Interviewer: The target is a Nesprin-1-like protein from Euteleostomi, possibly a single domain of it: METLQGVNHTWAHLDHLVGQLKLSLSSVLDQWTLYRGASEEINARLMEGRYSVSRLRLLTGSLEAVQLQVQSLQELQEDLEKQESSVRRFGAVTHQLLKESHPSLSDSLNNSLQDVNARWTGLLEEISERRRSSEALLQLWQRYKHLHEESCSGMRLQEDAMQRLVNSCSEEISDDEVNVWIQESS

The starting design is a 63-residue minibinder: DDDDDDDDVDDIIEKLEKAIEEIDRATKRYGAPIILLIANGDYKGAKELNREYIEAVKEVLSI

Predicted complex (target, then binder):
Amino acid sequence: METLQGVNHTWAHLDHLVGQLKLSLSSVLDQWTLYRGASEEINARLMEGRYSVSRLRLLTGSLEAVQLQVQSLQELQEDLEKQESSVRRFGAVTHQLLKESHPSLSDSLNNSLQDVNARWTGLLEEISERRRSSEALLQLWQRYKHLHEESCSGMRLQEDAMQRLVNSCSEEISDDEVNVWIQESS
Amino acid sequence: DDDDDDDDVDDIIEKLEKAIEEIDRATKRYGAPIILLIANGDYKGAKELNREYIEAVKEVLSI
């Protein structure tokens, strides 16, 4: 014979266990929802960064072109560094999910974490390398420009000296003056 | 690529949402009738519905 106390205790115990199960499932659902959001965000950022890097052209044809390239790379690096919080958030959410998930998912989640970290560091390293190359090229263009300006100034001084000689010829100068001037000018 | 990964995570979330909804449905389907049977002194009927409720919850967890 079933008793009120026996049946009521069984119902109350079962109701409690199902309630605890539902809370546990809701917690796991929340963690996976956070993971999905963080994953979508970081993948979008990494795709944008990859696209921005892929559009960069090595511009070597003028000082102005290299200056613009250096500025573009600085801005891109700053934008990518602003996304570090998204990388950290993805890492934190993925690590929390690893602690609470069935071990069969550990390899998949670790691979996703490793992939995001590798893509992030790869973009930073590629931008850093392009920055070093472009800044070195900028320095070479600046030195070339300086040397070119010095060369042009030197030629202008020689042209001015020759023009003074030509102007002096209209004043019937002596052979000695011309000879001295030529000697000093050579 | 990303579509495959997104599908896997979306599948997990969908299964969790459905499991929670099905547990809620089972609780609403069985809870009030069990309480009423206890109140009416039909303890054998209440025990049978307790068993059906357990089986419904177990079926949800078999996904």
């Amino acid at each position: 014979m079933e008793t009120l106390q026996g049946v009521n205790h069984t119902w109350a115990h079962l109701d409690h266990l199902v309630g605890q199960l539902k809370l546990s499932l809701s917690s796991v659902l929340d963690q996976w929802t956070l993971y999905r959001g963080a994953s979508e965000e970081i993948n979008a950022r990494l795709m944008e960064g990859r696209y921005s890097v892929s559009r960069l052209r090595l511009l070597t044809g003028s000082l102005e072109a290299v200056q613009l390239q250096v500025q573009s790379l600085q801005e891109l690096q700053e934008d990518l560094e602003k996304q570090e919080s998204s990388v950290r958030r993805f890492g934190a959410v993925t690590h929390q999910l690893l602690k609470e998930s069935h071990p069969s998912l550990s390899d998949s989640l670790n691979n996703s974490l490793q992939d995001v970290n590798a893509r992030w560091t790869g973009l930073l390293e590629e931008i850093s390398e392009r920055r070093r190359s472009s800044e070195a090229l900028l320095q070479l263009w600046q030195r070339y420009k300086h040397l070119h300006e010095e060369s042009c100034s030197g030629m202008r001084l020689q042209e001015d000296a020759m023009q003074r000689l030509v102007n002096s010829c209209s004043e019937e100068i002596s052979d000695d003056e011309v000879n001295v001037w030529i000697q000093e000018s050579s | 690529d990303d579509d495959d990964d997104d599908d896997d995570v979306d599948d997990i979330i969908e299964k969790l949402e459905k499991a929670i909804e099905e547990i809620d449905r089972a609780t609403k389907r069985y809870g009030a009738p069990i309480i009423l049977l206890i109140a009416n002194g039909d303890y054998k009927g209440a025990k049978e519905l307790n068993r059906e409720y357990i089986e419904a919850v177990k079926e949800v967890l078999s996904i």

How does it sit?

Designer: Every structure and outcome here is computed, not measured. Two binder helices lie along a helical stretch of the target, covering hydrophobic residues from target Leu4 to Tyr35. Binder Asp10, Asp24 and Lys47 form salt bridges with target Arg36, Lys22 and Glu2, respectively. Each step makes replacements in the best binder so far, called the reference, and is compared with it.

Interviewer: What happens with Asp24Glu and Tyr53Phe?

Designer: The modelled interaction gets much weaker. In the reference, Asp24 pairs with target Lys22, and Tyr53 rests against target Trp11, Leu14 and Val18. The replacements only lengthen an acid and remove a hydroxyl, yet the variant has no reliable placement. Either could be responsible.

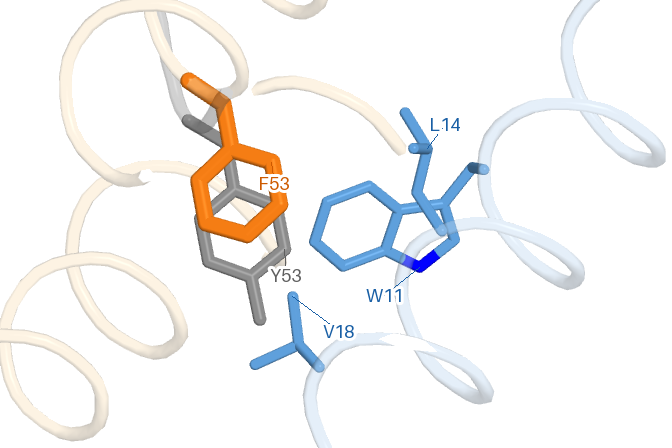
Tyr53Phe beside target Trp11, Leu14 and Val18, with the old side chain gray, the new one orange and target residues blue. In every panel, a dashed line is a polar contact in that particular model; some don't hold up in repeat predictions, and the text doesn't count them.

Interviewer: And Ile13Tyr with Tyr43Trp?

Designer: Predicted affinity is far lower. Binder Ile13 sits among target Leu29, Trp32 and Arg36, while binder Tyr43 covers target Glu2, Thr3 and Leu4. Larger rings may crowd either site, but the variant's position is too uncertain to tell.

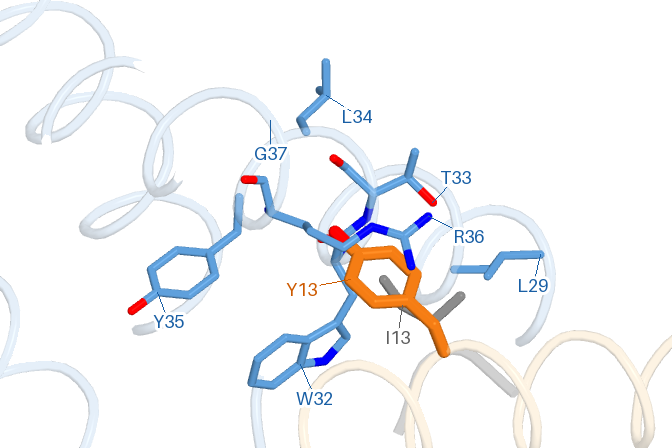
Ile13Tyr overlaid on the reference pose, near target Leu29, Trp32 and Arg36.

Interviewer: What about Leu16Phe and Val57Ala?

Designer: That pair scores far below the reference. Binder Leu16 meets target Val28 and Leu29, and binder Val57 just grazes target Val18 and Leu21. No dependable complex emerges. The ring may fit poorly, or alanine may loosen the binder's own core.

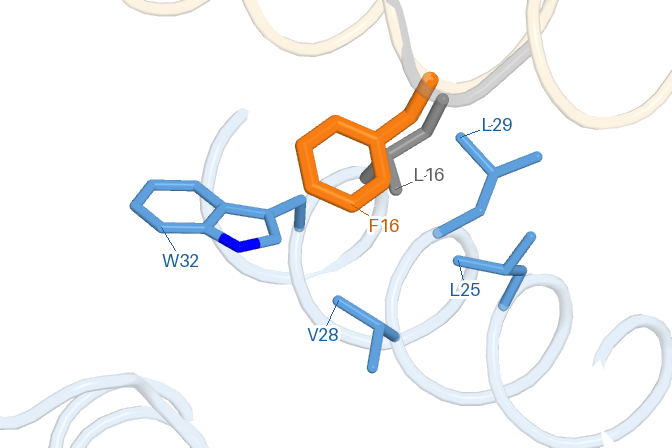
Leu16Phe superimposed on the reference pose, with target Leu25, Val28, Leu29 and Trp32.

Interviewer: How do Ile13Leu and Ile20Glu fare?

Designer: They underperform badly in silico, with no settled binding mode. Binder Ile20 lies against target Lys22, Leu25, Ser26 and Leu29. Burying a charge beside those leucines is probably costly, although the altered branching at binder position 13 could also matter.

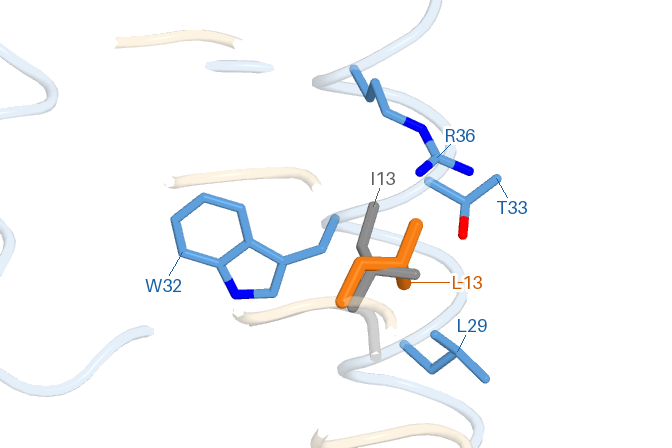
Ile13Leu laid over the reference pose, with target Leu29, Trp32 and Arg36.

Interviewer: And Ile20Tyr with Asn50Tyr?

Designer: This variant is predicted to bind far more weakly. Binder Ile20 is already closely surrounded, whereas Asn50 only brushes target Val7, Thr10, Trp11 and Leu14. Tyrosine may be too bulky at either position, but there is no trustworthy pose to show it.

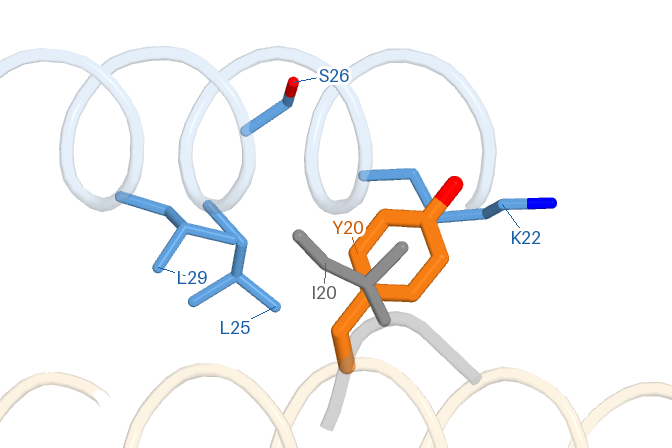
Ile20Tyr with target Lys22, Leu25, Ser26 and Leu29.

Interviewer: What do Asp10Glu and Leu61Asn do?

Designer: Predicted affinity drops sharply, and the binder's placement becomes uncertain. The reference pairs Asp10 with target Arg36 and sets Leu61 against target Leu21. Polar asparagine plausibly makes a poor partner for leucine, and the longer acid might shift the salt bridge.

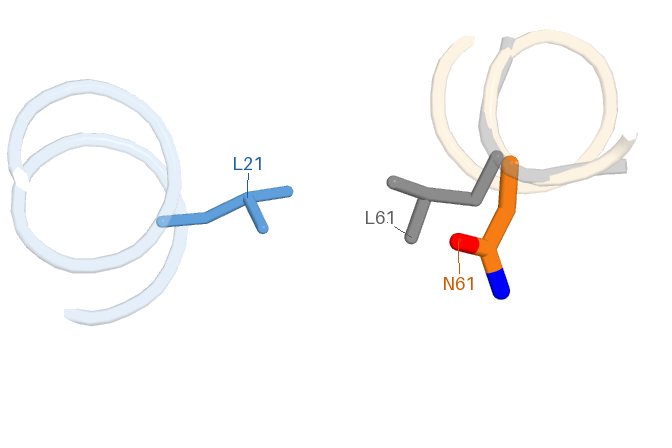
Leu61Asn overlaid on the reference pose, beside target Leu21.

Interviewer: Next, Lys47Arg and Val60Ala?

Designer: They score far below the starting design, which remains the reference. Arginine keeps the salt bridge to target Glu2, and binder position 60 has no consistent target contact before or after. The contacts don't explain this loss.

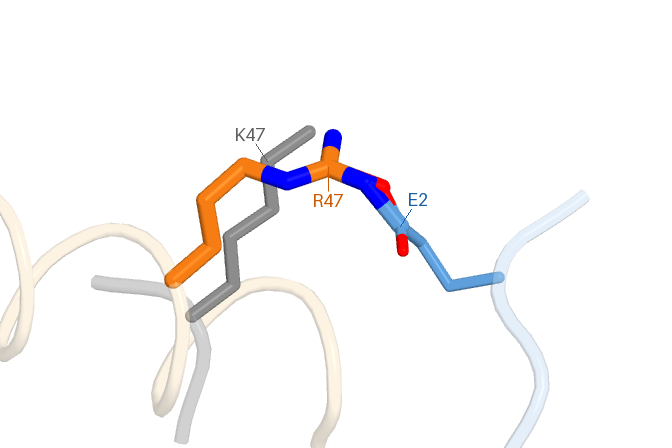
Lys47Arg beside target Glu2.

Interviewer: What about Lys44Ala and Leu49Ala?

Designer: The modelled interaction gets stronger, and both replacements enter the new reference. Binder position 44 only skims target Glu2 with either side chain, and position 49 makes no lasting target contact. Elsewhere, binder Asn50 now settles against target Thr10. That suggests an indirect adjustment of the second helix, attributable to neither replacement alone.

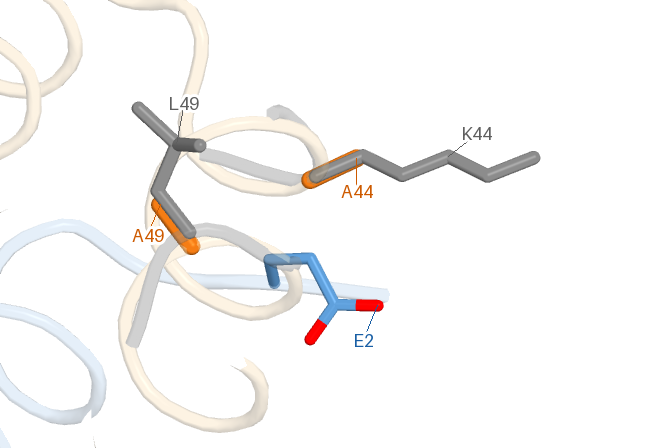
Lys44Ala and Leu49Ala, shown with target Glu2.

Interviewer: And Ile13Thr with Tyr43Val?

Designer: The variant is predicted to bind much more weakly, and it has no convincing pose. Threonine adds polarity where isoleucine meets target Leu29 and Trp32, while valine has less reach than tyrosine toward the target's first residues. Either could cost packing.

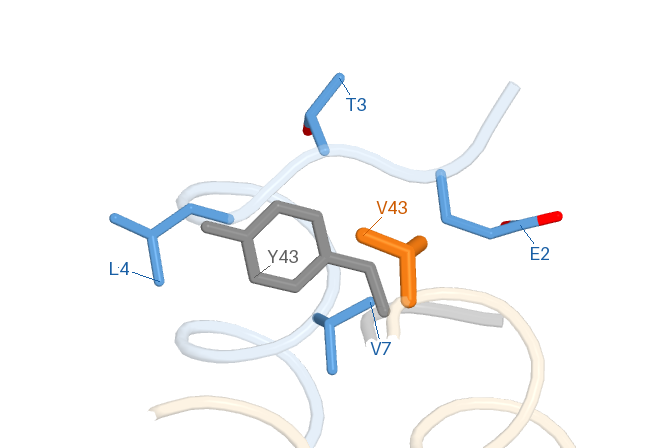
Tyr43Val superimposed on the reference pose, with target Glu2, Thr3, Leu4 and Val7.

Interviewer: How about Lys47Gln and Asn50Ala?

Designer: Predicted affinity is about unchanged, so the reference stays. Glutamine still touches target Glu2 but loses the salt bridge. Where Asn50 contacts target Thr10, Trp11 and Leu14, alanine merely grazes that leucine. Binder Tyr43 gains target Val7, while binder Asp24 and Ile35 lose packing against target Lys22 and Trp11, respectively. The Glu2 salt bridge seems dispensable, at least in this combination.

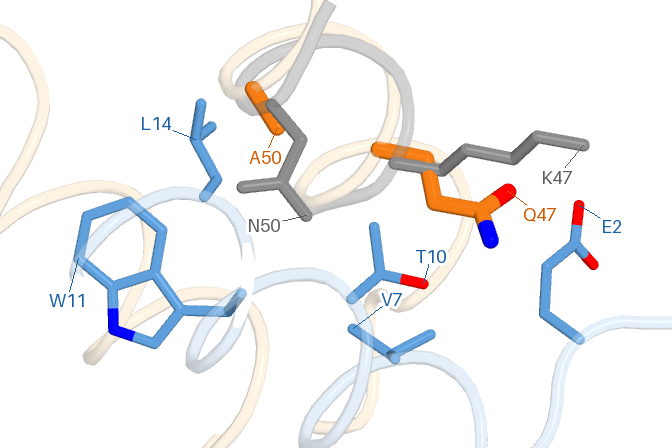
Asn50Ala and Lys47Gln with target Glu2, Thr10, Trp11 and Leu14.

Interviewer: What comes of Ile12Leu and Tyr43His?

Designer: They underperform the reference in silico. Leucine keeps the contact with target Trp32. Histidine retains target Thr3 and Leu4 but lets go of Glu2. Binder Val9 also loses target Arg36, and binder Asn50 loses target Thr10, so thinner packing at both ends may be the cause.

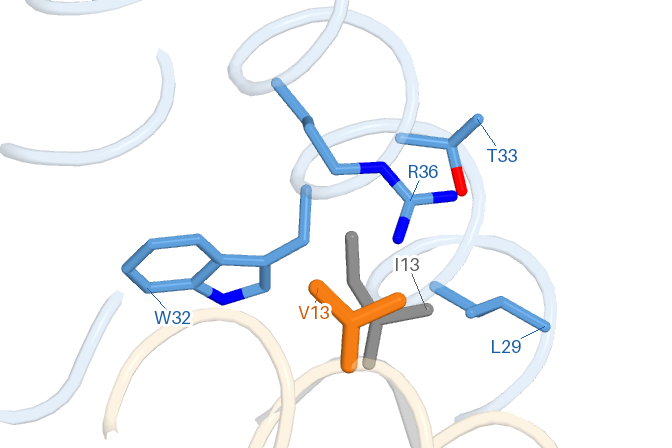
Ile13Val overlaid on the reference pose, with target Leu29, Trp32 and Arg36.

Interviewer: And the step just before that pair, Ile13Val with Ile23Val, made from the same reference?

Designer: The modelled interaction is far weaker, with no reliable arrangement. Each replacement removes one carbon, from Ile13 near target Trp32 and from Ile23 against target Leu21 and Lys22. Valine may leave a gap at either site.

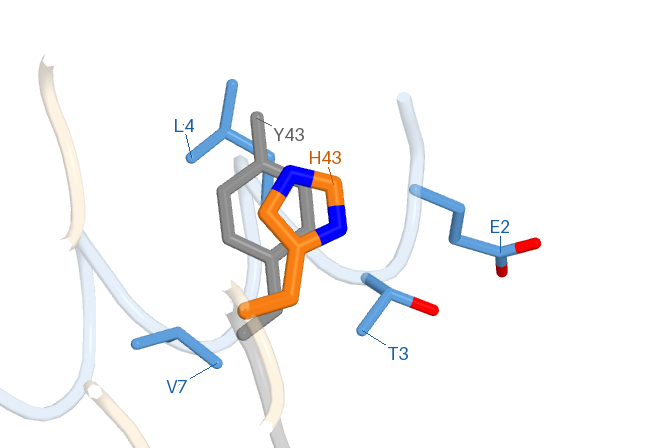
Tyr43His with target Glu2, Thr3, Leu4 and Val7.

Interviewer: What about Asn50Met and Glu55Ala?

Designer: Predicted affinity is higher, and both are carried into the reference. Methionine meets target Thr10, Trp11 and Leu14, as asparagine does, but its flexible, nonpolar chain probably suits that patch better. Binder Ile38 gains target Trp11 and binder Tyr43 gains target Val7, while binder Asp24 and Ile35 lose packing against target Lys22 and Trp11. Position 55 makes no persistent target contact, but alanine could help the binder's helix, so the credit cannot be divided.

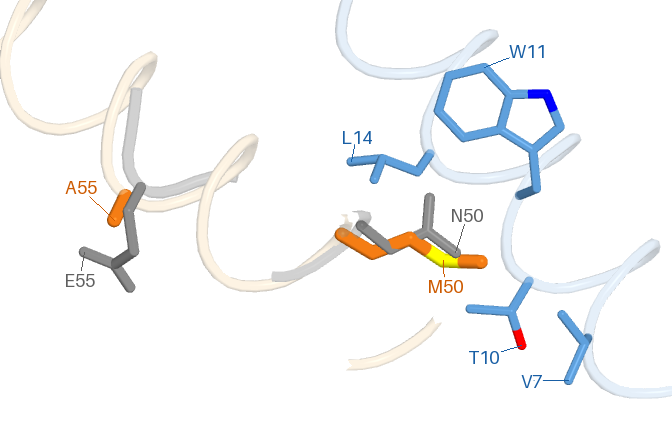
Asn50Met and Glu55Ala with target Val7, Thr10, Trp11 and Leu14.

Interviewer: And Leu16Met with Ile34Tyr?

Designer: This pair scores below the reference. Methionine adds target Leu25 to its neighbours Val28 and Leu29. Tyrosine keeps target Trp11, leans on target Val7, and hydrogen-bonds to that valine's backbone and to target Asn8. However, binder Ile38 trades target Trp11 for Leu4, and binder Tyr43 loses target Val7. The new contacts may not repay the disturbed packing.

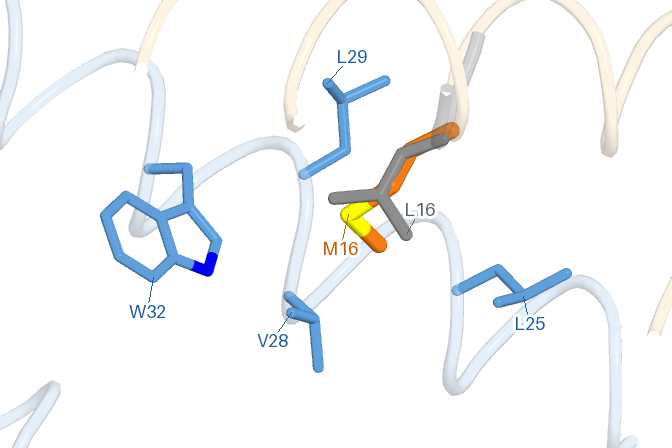
Leu16Met with target Leu25, Val28, Leu29 and Trp32.

Interviewer: How do Asp2Leu and Ile13Tyr fare?

Designer: They underperform heavily in silico. Binder position 2 loses its faint touch on target Met47. Tyrosine keeps target Leu29 and Arg36 but loses Trp32, while binder Val9 and Glu17 part from target Arg36 and Leu29, respectively. The ring may disrupt this patch, though it is never tested alone.

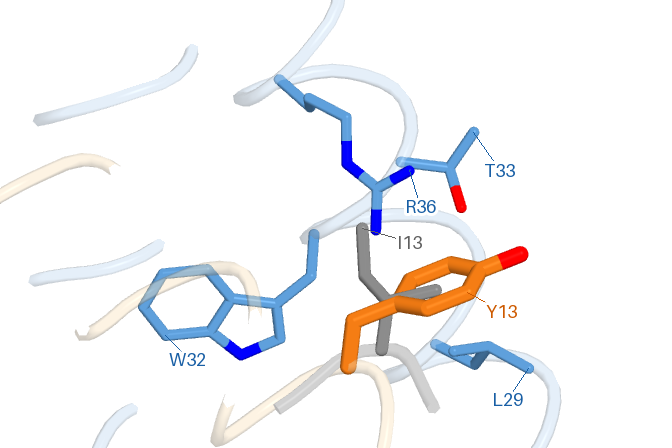
Ile13Tyr with target Leu29, Trp32, Thr33 and Arg36.

Interviewer: Which design is best overall?

Designer: The one carrying Lys44Ala, Leu49Ala, Asn50Met and Glu55Ala, which has a confidently modelled interface and is predicted to bind far more tightly than the start: DDDDDDDDVDDIIEKLEKAIEEIDRATKRYGAPIILLIANGDYAGAKEAMREYIAAVKEVLSI

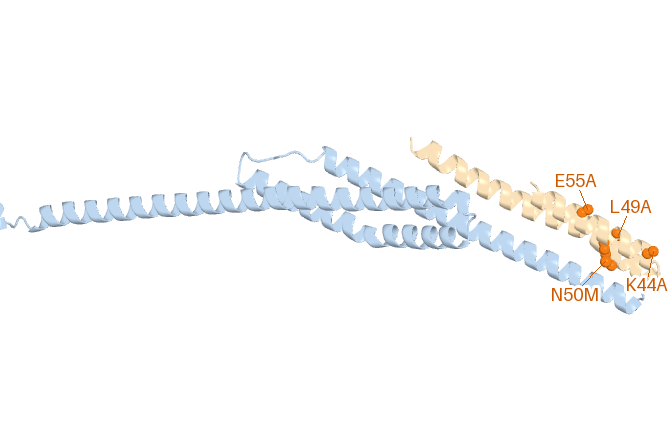
The whole final complex, with the target pale blue, the binder pale orange and side chains that differ from the start as orange spheres.

Interviewer: So what does this target want from a binder?

Designer: The predictions favor a long, closely fitted hydrophobic face. On the binder's first helix, aliphatic Val9, Ile12, Ile13, Leu16, Ile20 and Ile23 cover the target from Leu21 to Arg36, flanked by salt bridges from binder Asp10 and Asp24. Binder Ile34, Ile38, Met50 and Tyr53 surround target Trp11, binder Ile54 and Leu61 meet target leucines, and binder Tyr43 spreads its ring over the target's first residues.

They favor preserving that face, with flexible, nonpolar methionine at position 50 and alanines at 44, 49 and 55. They disfavor the pairs that change Ile13, Leu16, Ile20 or Tyr43, whether in size, shape or polarity, although paired replacements leave individual blame uncertain. Avoid assuming that a conservative replacement is harmless, or that extra contacts raise predicted affinity.